User: The target is a DUF3168 domain-containing protein from Brevundimonas.

Target sequence: MEAALIAELLATTNLTALVGQRINWLRRSQGAALPAVVLHRIDGTPDYHLTAASGLVESRIQADCWGRTLAESLAVANAVEAALSGRRFERGVIRFDAILIADRRDDSFDESGSALFRSSLDLMVHHASAS

Starting minibinder: DIFKKVKYYAKKKDEKGFEKYARKKVKKMDEKYLEIIIKYLVDQIPKQYRKVRHSKDSKKSKKKKIVLILLKYLFILLLQKLNQ

Expert: All structures and binding effects discussed here are computed predictions, not measurements.

User: What happens with I45L and Y49F together?

Expert: This mutant is disfavored by the calculation, so the starting design remains the reference. In the binder's third helix, Ile45 rests on target Leu100 and Met124, while Tyr49 hydrogen-bonds to target Arg60. The mutant has no reliable predicted placement. Losing the tyrosine hydroxyl may matter, but so may the leucine's different branching.

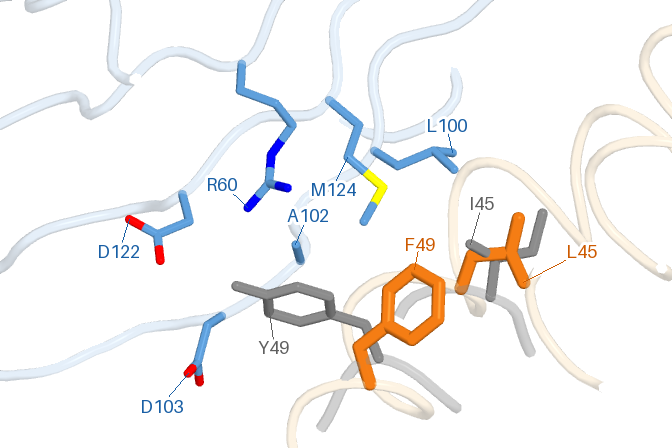
I45L and Y49F overlaid on the reference pose near target Arg60, Leu100 and Met124, with old side chains gray, new ones orange and target residues blue. Dashes in these pictures mark polar contacts in a single prediction; only those that persist from model to model count as bonds in the text.

User: And H54Y?

Expert: The calculation favors it, making it the new reference. His54, also in the third helix, has no lasting target contact. Tyrosine lies against target Asp103 and hydrogen-bonds to it, probably helped by its longer reach. Binder Arg53 also gains a salt bridge to target Asp122.

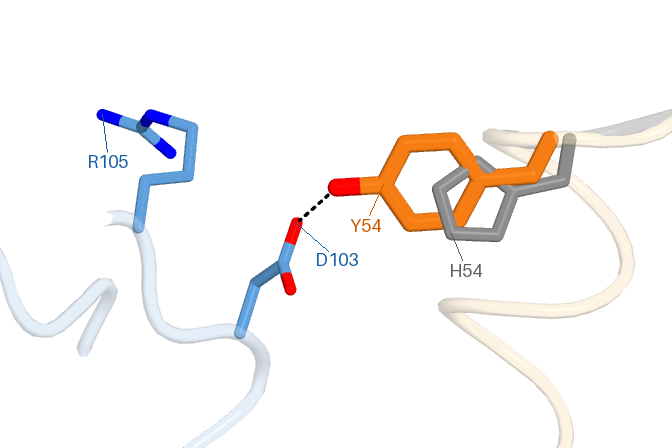
H54Y near target Asp103 and Arg105.

User: How does P46V fare?

Expert: It is strongly disfavored. Pro46 sits against a target strand at Leu100, Ile101 and Ala102, and with valine no convincing complex emerges. The compact proline ring may supply a fit or local helix shape that valine cannot.

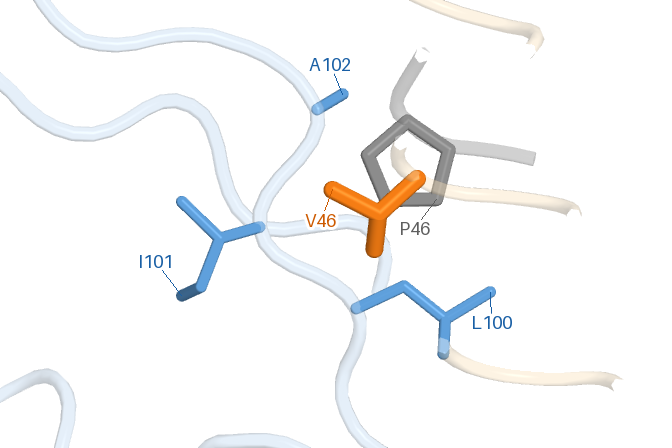
P46V beside target Leu100, Ile101 and Ala102.

User: What about R53Q?

Expert: The calculation disfavors it. Arg53 forms salt bridges with target Asp103 and Asp122, whereas neutral glutamine only grazes Asp103. Those bridges seem to outweigh any repulsion from nearby target Arg105.

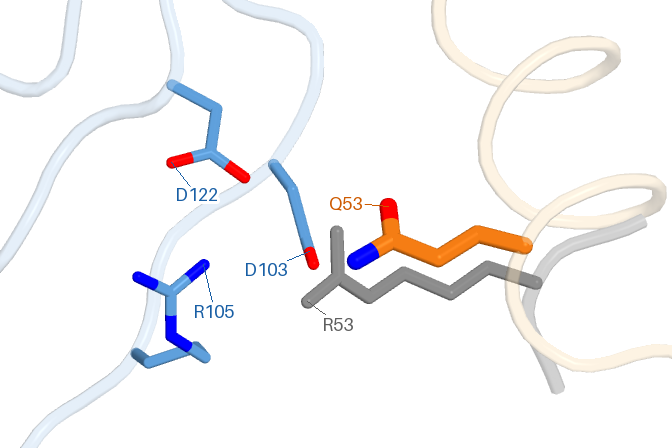
R53Q with target Asp103, Arg105 and Asp122.

User: And R53S at the same position?

Expert: Serine is heavily disfavored, and the binder's placement becomes uncertain. It lacks both the charge and the length that let arginine engage the two aspartates, which may explain why it does worse than glutamine.

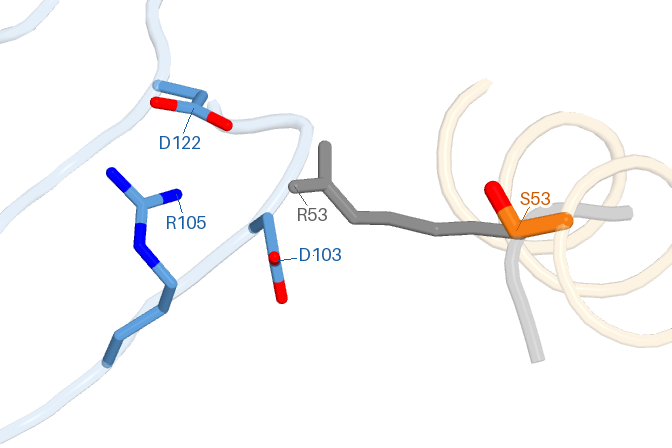
R53S with target Asp103, Arg105 and Asp122.

User: What do I69K and I76F do in the fourth helix?

Expert: Together they are favored and become the reference. Ile69 only brushes target Tyr48, and lysine makes no stable contact. Ile76 touches target Leu50 and Leu56, while phenylalanine also reaches Tyr48 and Thr51. The ring plausibly covers this largely nonpolar patch better, though neither substitution is tested alone. Binder Val42 meanwhile loses contact with target Leu100.

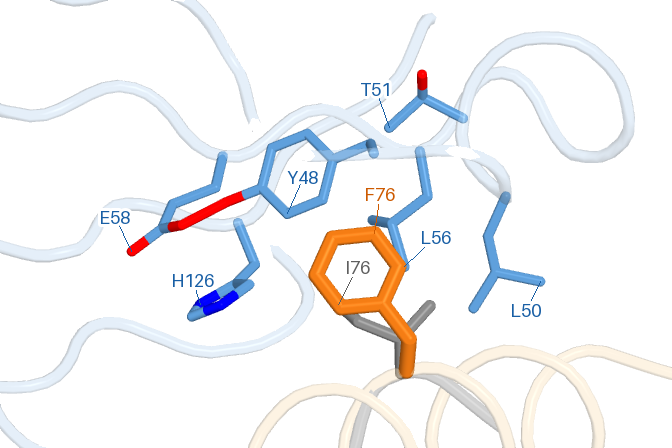
I76F among target Tyr48, Leu50, Thr51 and Leu56.

User: What if F75Y is paired with N83W?

Expert: The calculation disfavors this by a wide margin and finds no dependable pose. In the fourth helix, Phe75 lies on target Ala98, Leu100 and His126, and Asn83 hydrogen-bonds to target Arg88 and Asp97. A hydroxyl might be unwelcome at the first site, or a bulky indole might disrupt the polar contacts at the second.

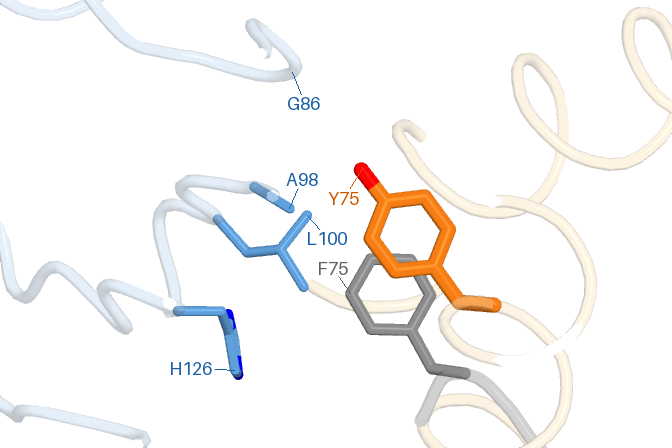
F75Y near target Ala98, Leu100 and His126.

User: How about V42M with S61A?

Expert: This mutant is favored and takes over as the reference. Val42 touches target Gly86, whereas the longer, flexible methionine settles on Leu100. Neither serine nor alanine at binder position 61 holds a target contact. The hydrophobic packing is a plausible explanation, but alanine could also help by stabilizing the fourth helix.

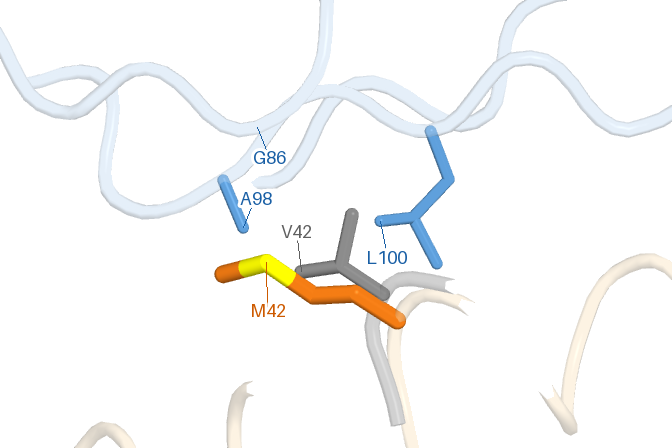
V42M near target Gly86, Ala98 and Leu100.

User: What comes of P46Y and Y73P?

Expert: They are sharply disfavored, with no trustworthy pose. Tyrosine may be too large for the place Pro46 occupies against target Leu100 through Ala102. Tyr73 only skims target His49 and Leu50, but proline there could distort the fourth helix. Either could be responsible.

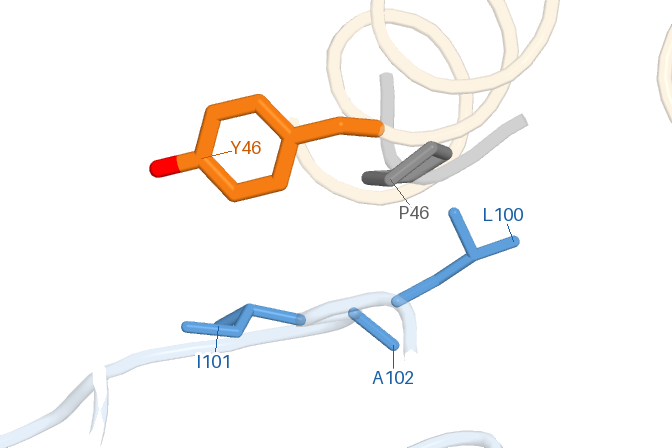
P46Y beside target Leu100, Ile101 and Ala102.

User: And E19R with R50K?

Expert: The calculation strongly disfavors the pair. Glu19, in the second helix, grazes target His49, and arginine there makes no lasting contact. Arg50, in the third helix, hydrogen-bonds to the backbone of target Ala102 and leans on Asp103, but lysine keeps neither interaction. Binder Pro46 also loses much of its packing. Position 50 may need arginine's guanidinium group, although E19R complicates that inference.

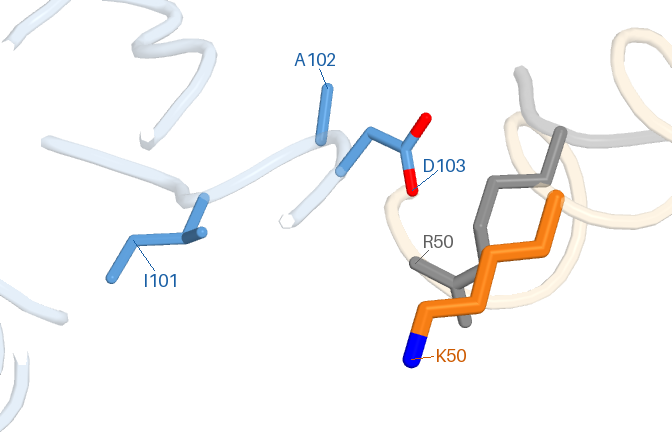
R50K near target Ile101, Ala102 and Asp103.

User: What is the effect of Y40Q and R53K?

Expert: The pair is favored, so it becomes the reference. Binder position 40, in the third helix, has no persistent target contact before or after. Lys53 keeps the salt bridge to target Asp103 but lacks the one to Asp122 in this model. These contacts do not explain the gain, though they suggest that lysine can supply the positive charge.

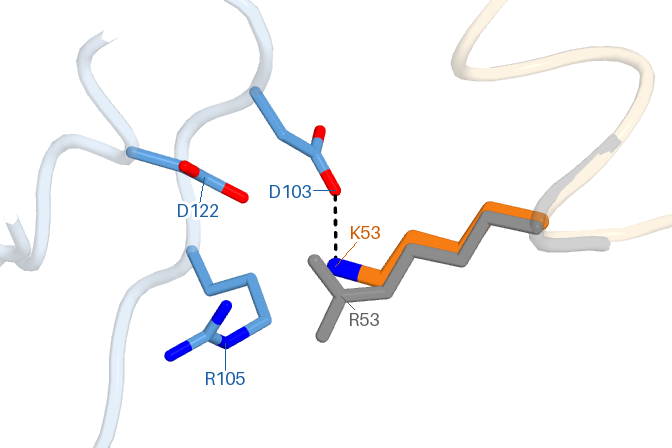
R53K with target Asp103, Arg105 and Asp122.

User: What about Y54H together with L79K?

Expert: This mutant is strongly disfavored and cannot be placed reliably. Returning to histidine gives up the tyrosine that bonds to target Asp103. Leu79, in the fourth helix, nestles among target Leu56, Asp97, Ala98 and His126, where burying a lysine charge could be costly. Both substitutions may contribute.

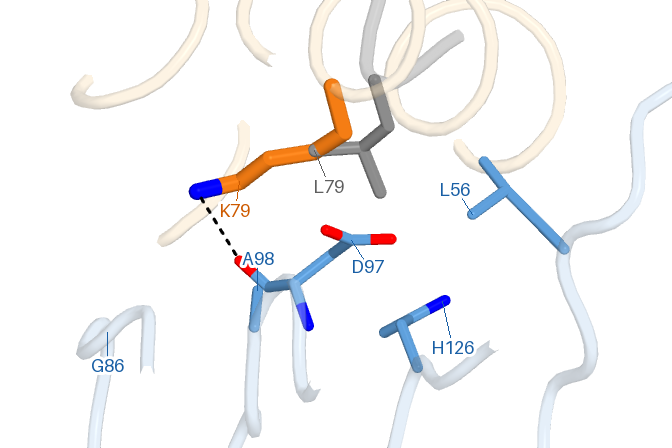
L79K among target Leu56, Asp97, Ala98 and His126.

User: How does L71I compare?

Expert: The calculation is essentially indifferent, and the reference stays. Neither side chain at this fourth-helix position engages the target steadily. Binder Lys72 and Phe76 lose their packing against target Met124 and Glu58, respectively, at no evident cost.

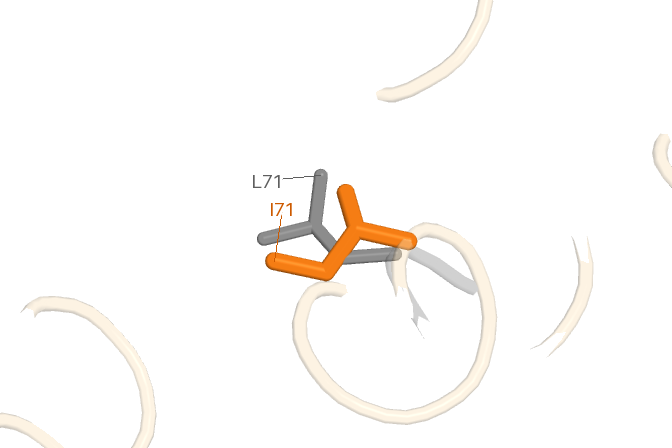
L71I, with no target residue close enough to draw.

User: And Y54W?

Expert: Tryptophan is disfavored. Tyr54 lies against target Asp103 and hydrogen-bonds to it, while the indole holds no target contact. Since histidine also fails to engage, a well-placed hydroxyl probably matters more here than ring size.

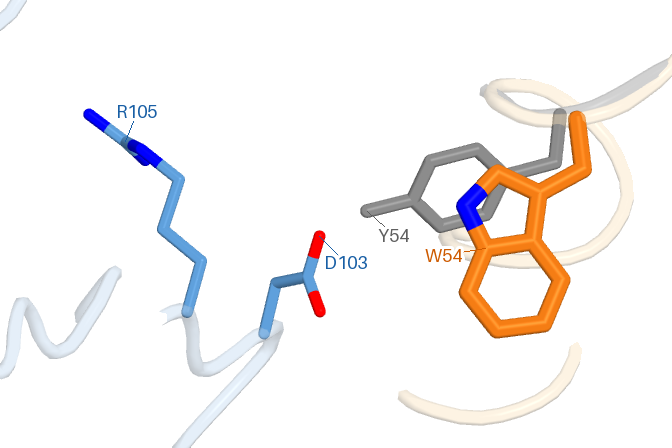
Y54W near target Asp103 and Arg105.

User: What does L79M do?

Expert: The calculation disfavors it. Methionine retains only target Asp97 among the leucine's partners, losing Leu56, Ala98 and His126. Binder Phe75 also slips off target Leu100, and binder Tyr49 loses a hydrogen bond to target Asp122. New polar contacts from binder Glu19 and Lys53 apparently do not compensate, which suggests that leucine's branched shape fits this site better.

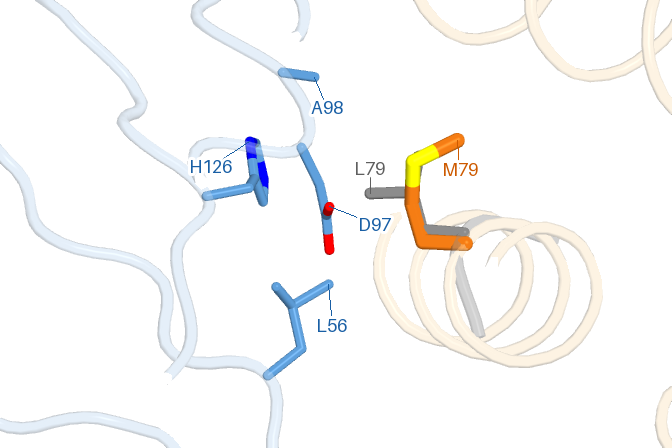
L79M among target Leu56, Asp97, Ala98 and His126.

User: What about L82Q?

Expert: It comes out about even, leaving the reference unchanged. Leu82, near the end of the fourth helix, rests against target Arg88. Glutamine keeps that contact and adds a hydrogen bond to it, which may be worth little if water competes for the same groups.

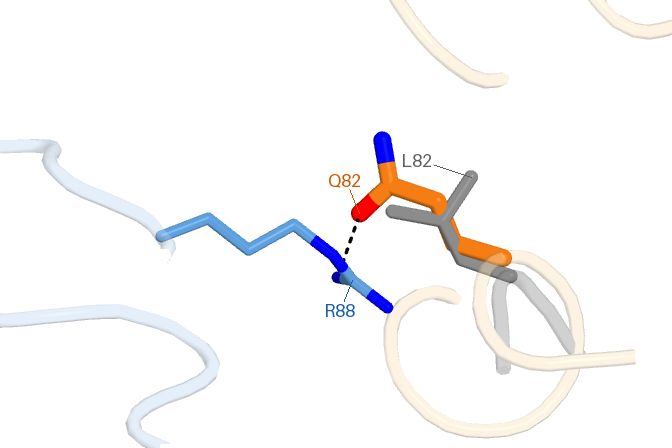
L82Q beside target Arg88.

User: And K53D with F76L?

Expert: The calculation weighs heavily against them and yields no credible pose. Aspartate replaces the lysine paired with target Asp103, presumably turning attraction into repulsion. Leucine removes the ring that here touches target Leu50, Leu56, Glu58 and His126. The charge reversal fits the earlier losses at position 53, but the two effects cannot be separated.

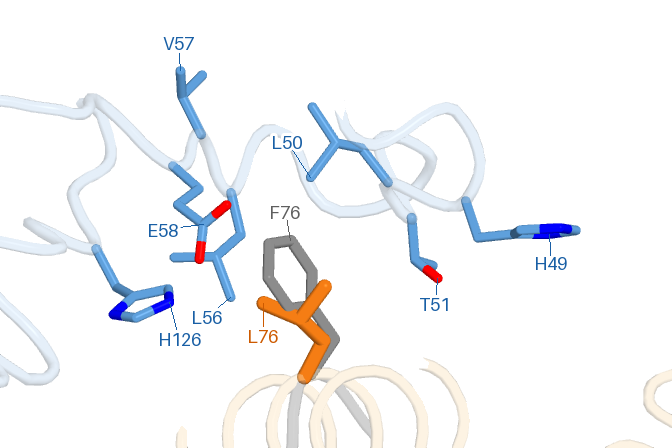
F76L near target Leu50, Leu56, Glu58 and His126.

User: How does L82R fare?

Expert: It is favored by the calculation and becomes the reference. Like leucine, arginine lies along target Arg88, but it also hydrogen-bonds to the backbone of target Asp97. Binder Phe76 picks up target Thr51 as well. The backbone bond, which glutamine does not make, may outweigh having two positive charges close together.

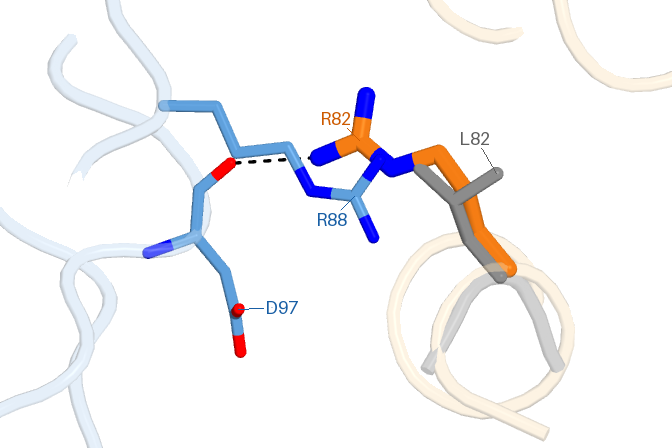
L82R with target Arg88 and Asp97.

User: Which design is best overall, and what does this target want from a binder?

Expert: The best carries Y40Q, V42M, R53K, H54Y, S61A, I69K, I76F and L82R. The calculation strongly favors it over the starting design and models its interface with confidence.

Final sequence: DIFKKVKYYAKKKDEKGFEKYARKKVKKMDEKYLEIIIKQLMDQIPKQYRKVKYSKDSKKAKKKKIVLKLLKYLFFLLLQKRNQ

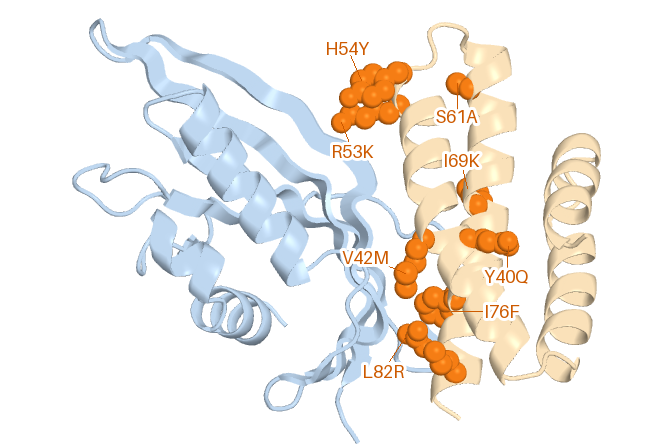
The final complex, with the target pale blue, the binder pale orange and side chains that differ from the start as orange spheres.

The predictions favor two binder helices with closely fitted hydrophobic side chains and polar contacts around them. In the third helix, Met42, Ile45 and the compact Pro46 gather around target Leu100, while Tyr49 hydrogen-bonds to target Arg60 and Asp122. The acidic patch of target Asp103 and Asp122 suits a long, positively charged side chain at binder position 53, and Lys53 bridges to both in the final model. Beside it, binder Arg50 bonds to the target backbone at Ala102, and binder Tyr54 to target Asp103.

In the fourth helix, the favored design places Phe75 against target Ala98, Leu100 and His126, Phe76 over target Leu50 and Leu56, and the branched Leu79 against target Leu56 and His126. Toward the helix's end it uses hydrogen-bonding side chains: Gln80 for target Ser54, Arg82 for the backbone of target Asp97, and Asn83 for target Arg88 and Asp97.

The predictions argue against valine at binder position 46, an uncharged residue at 53, histidine or tryptophan at 54, and methionine at 79. With less certainty, because they appear only in paired substitutions, they also discourage a bulky residue at 46, lysine at 50 or 79, aspartate at 53, and proline within the fourth helix.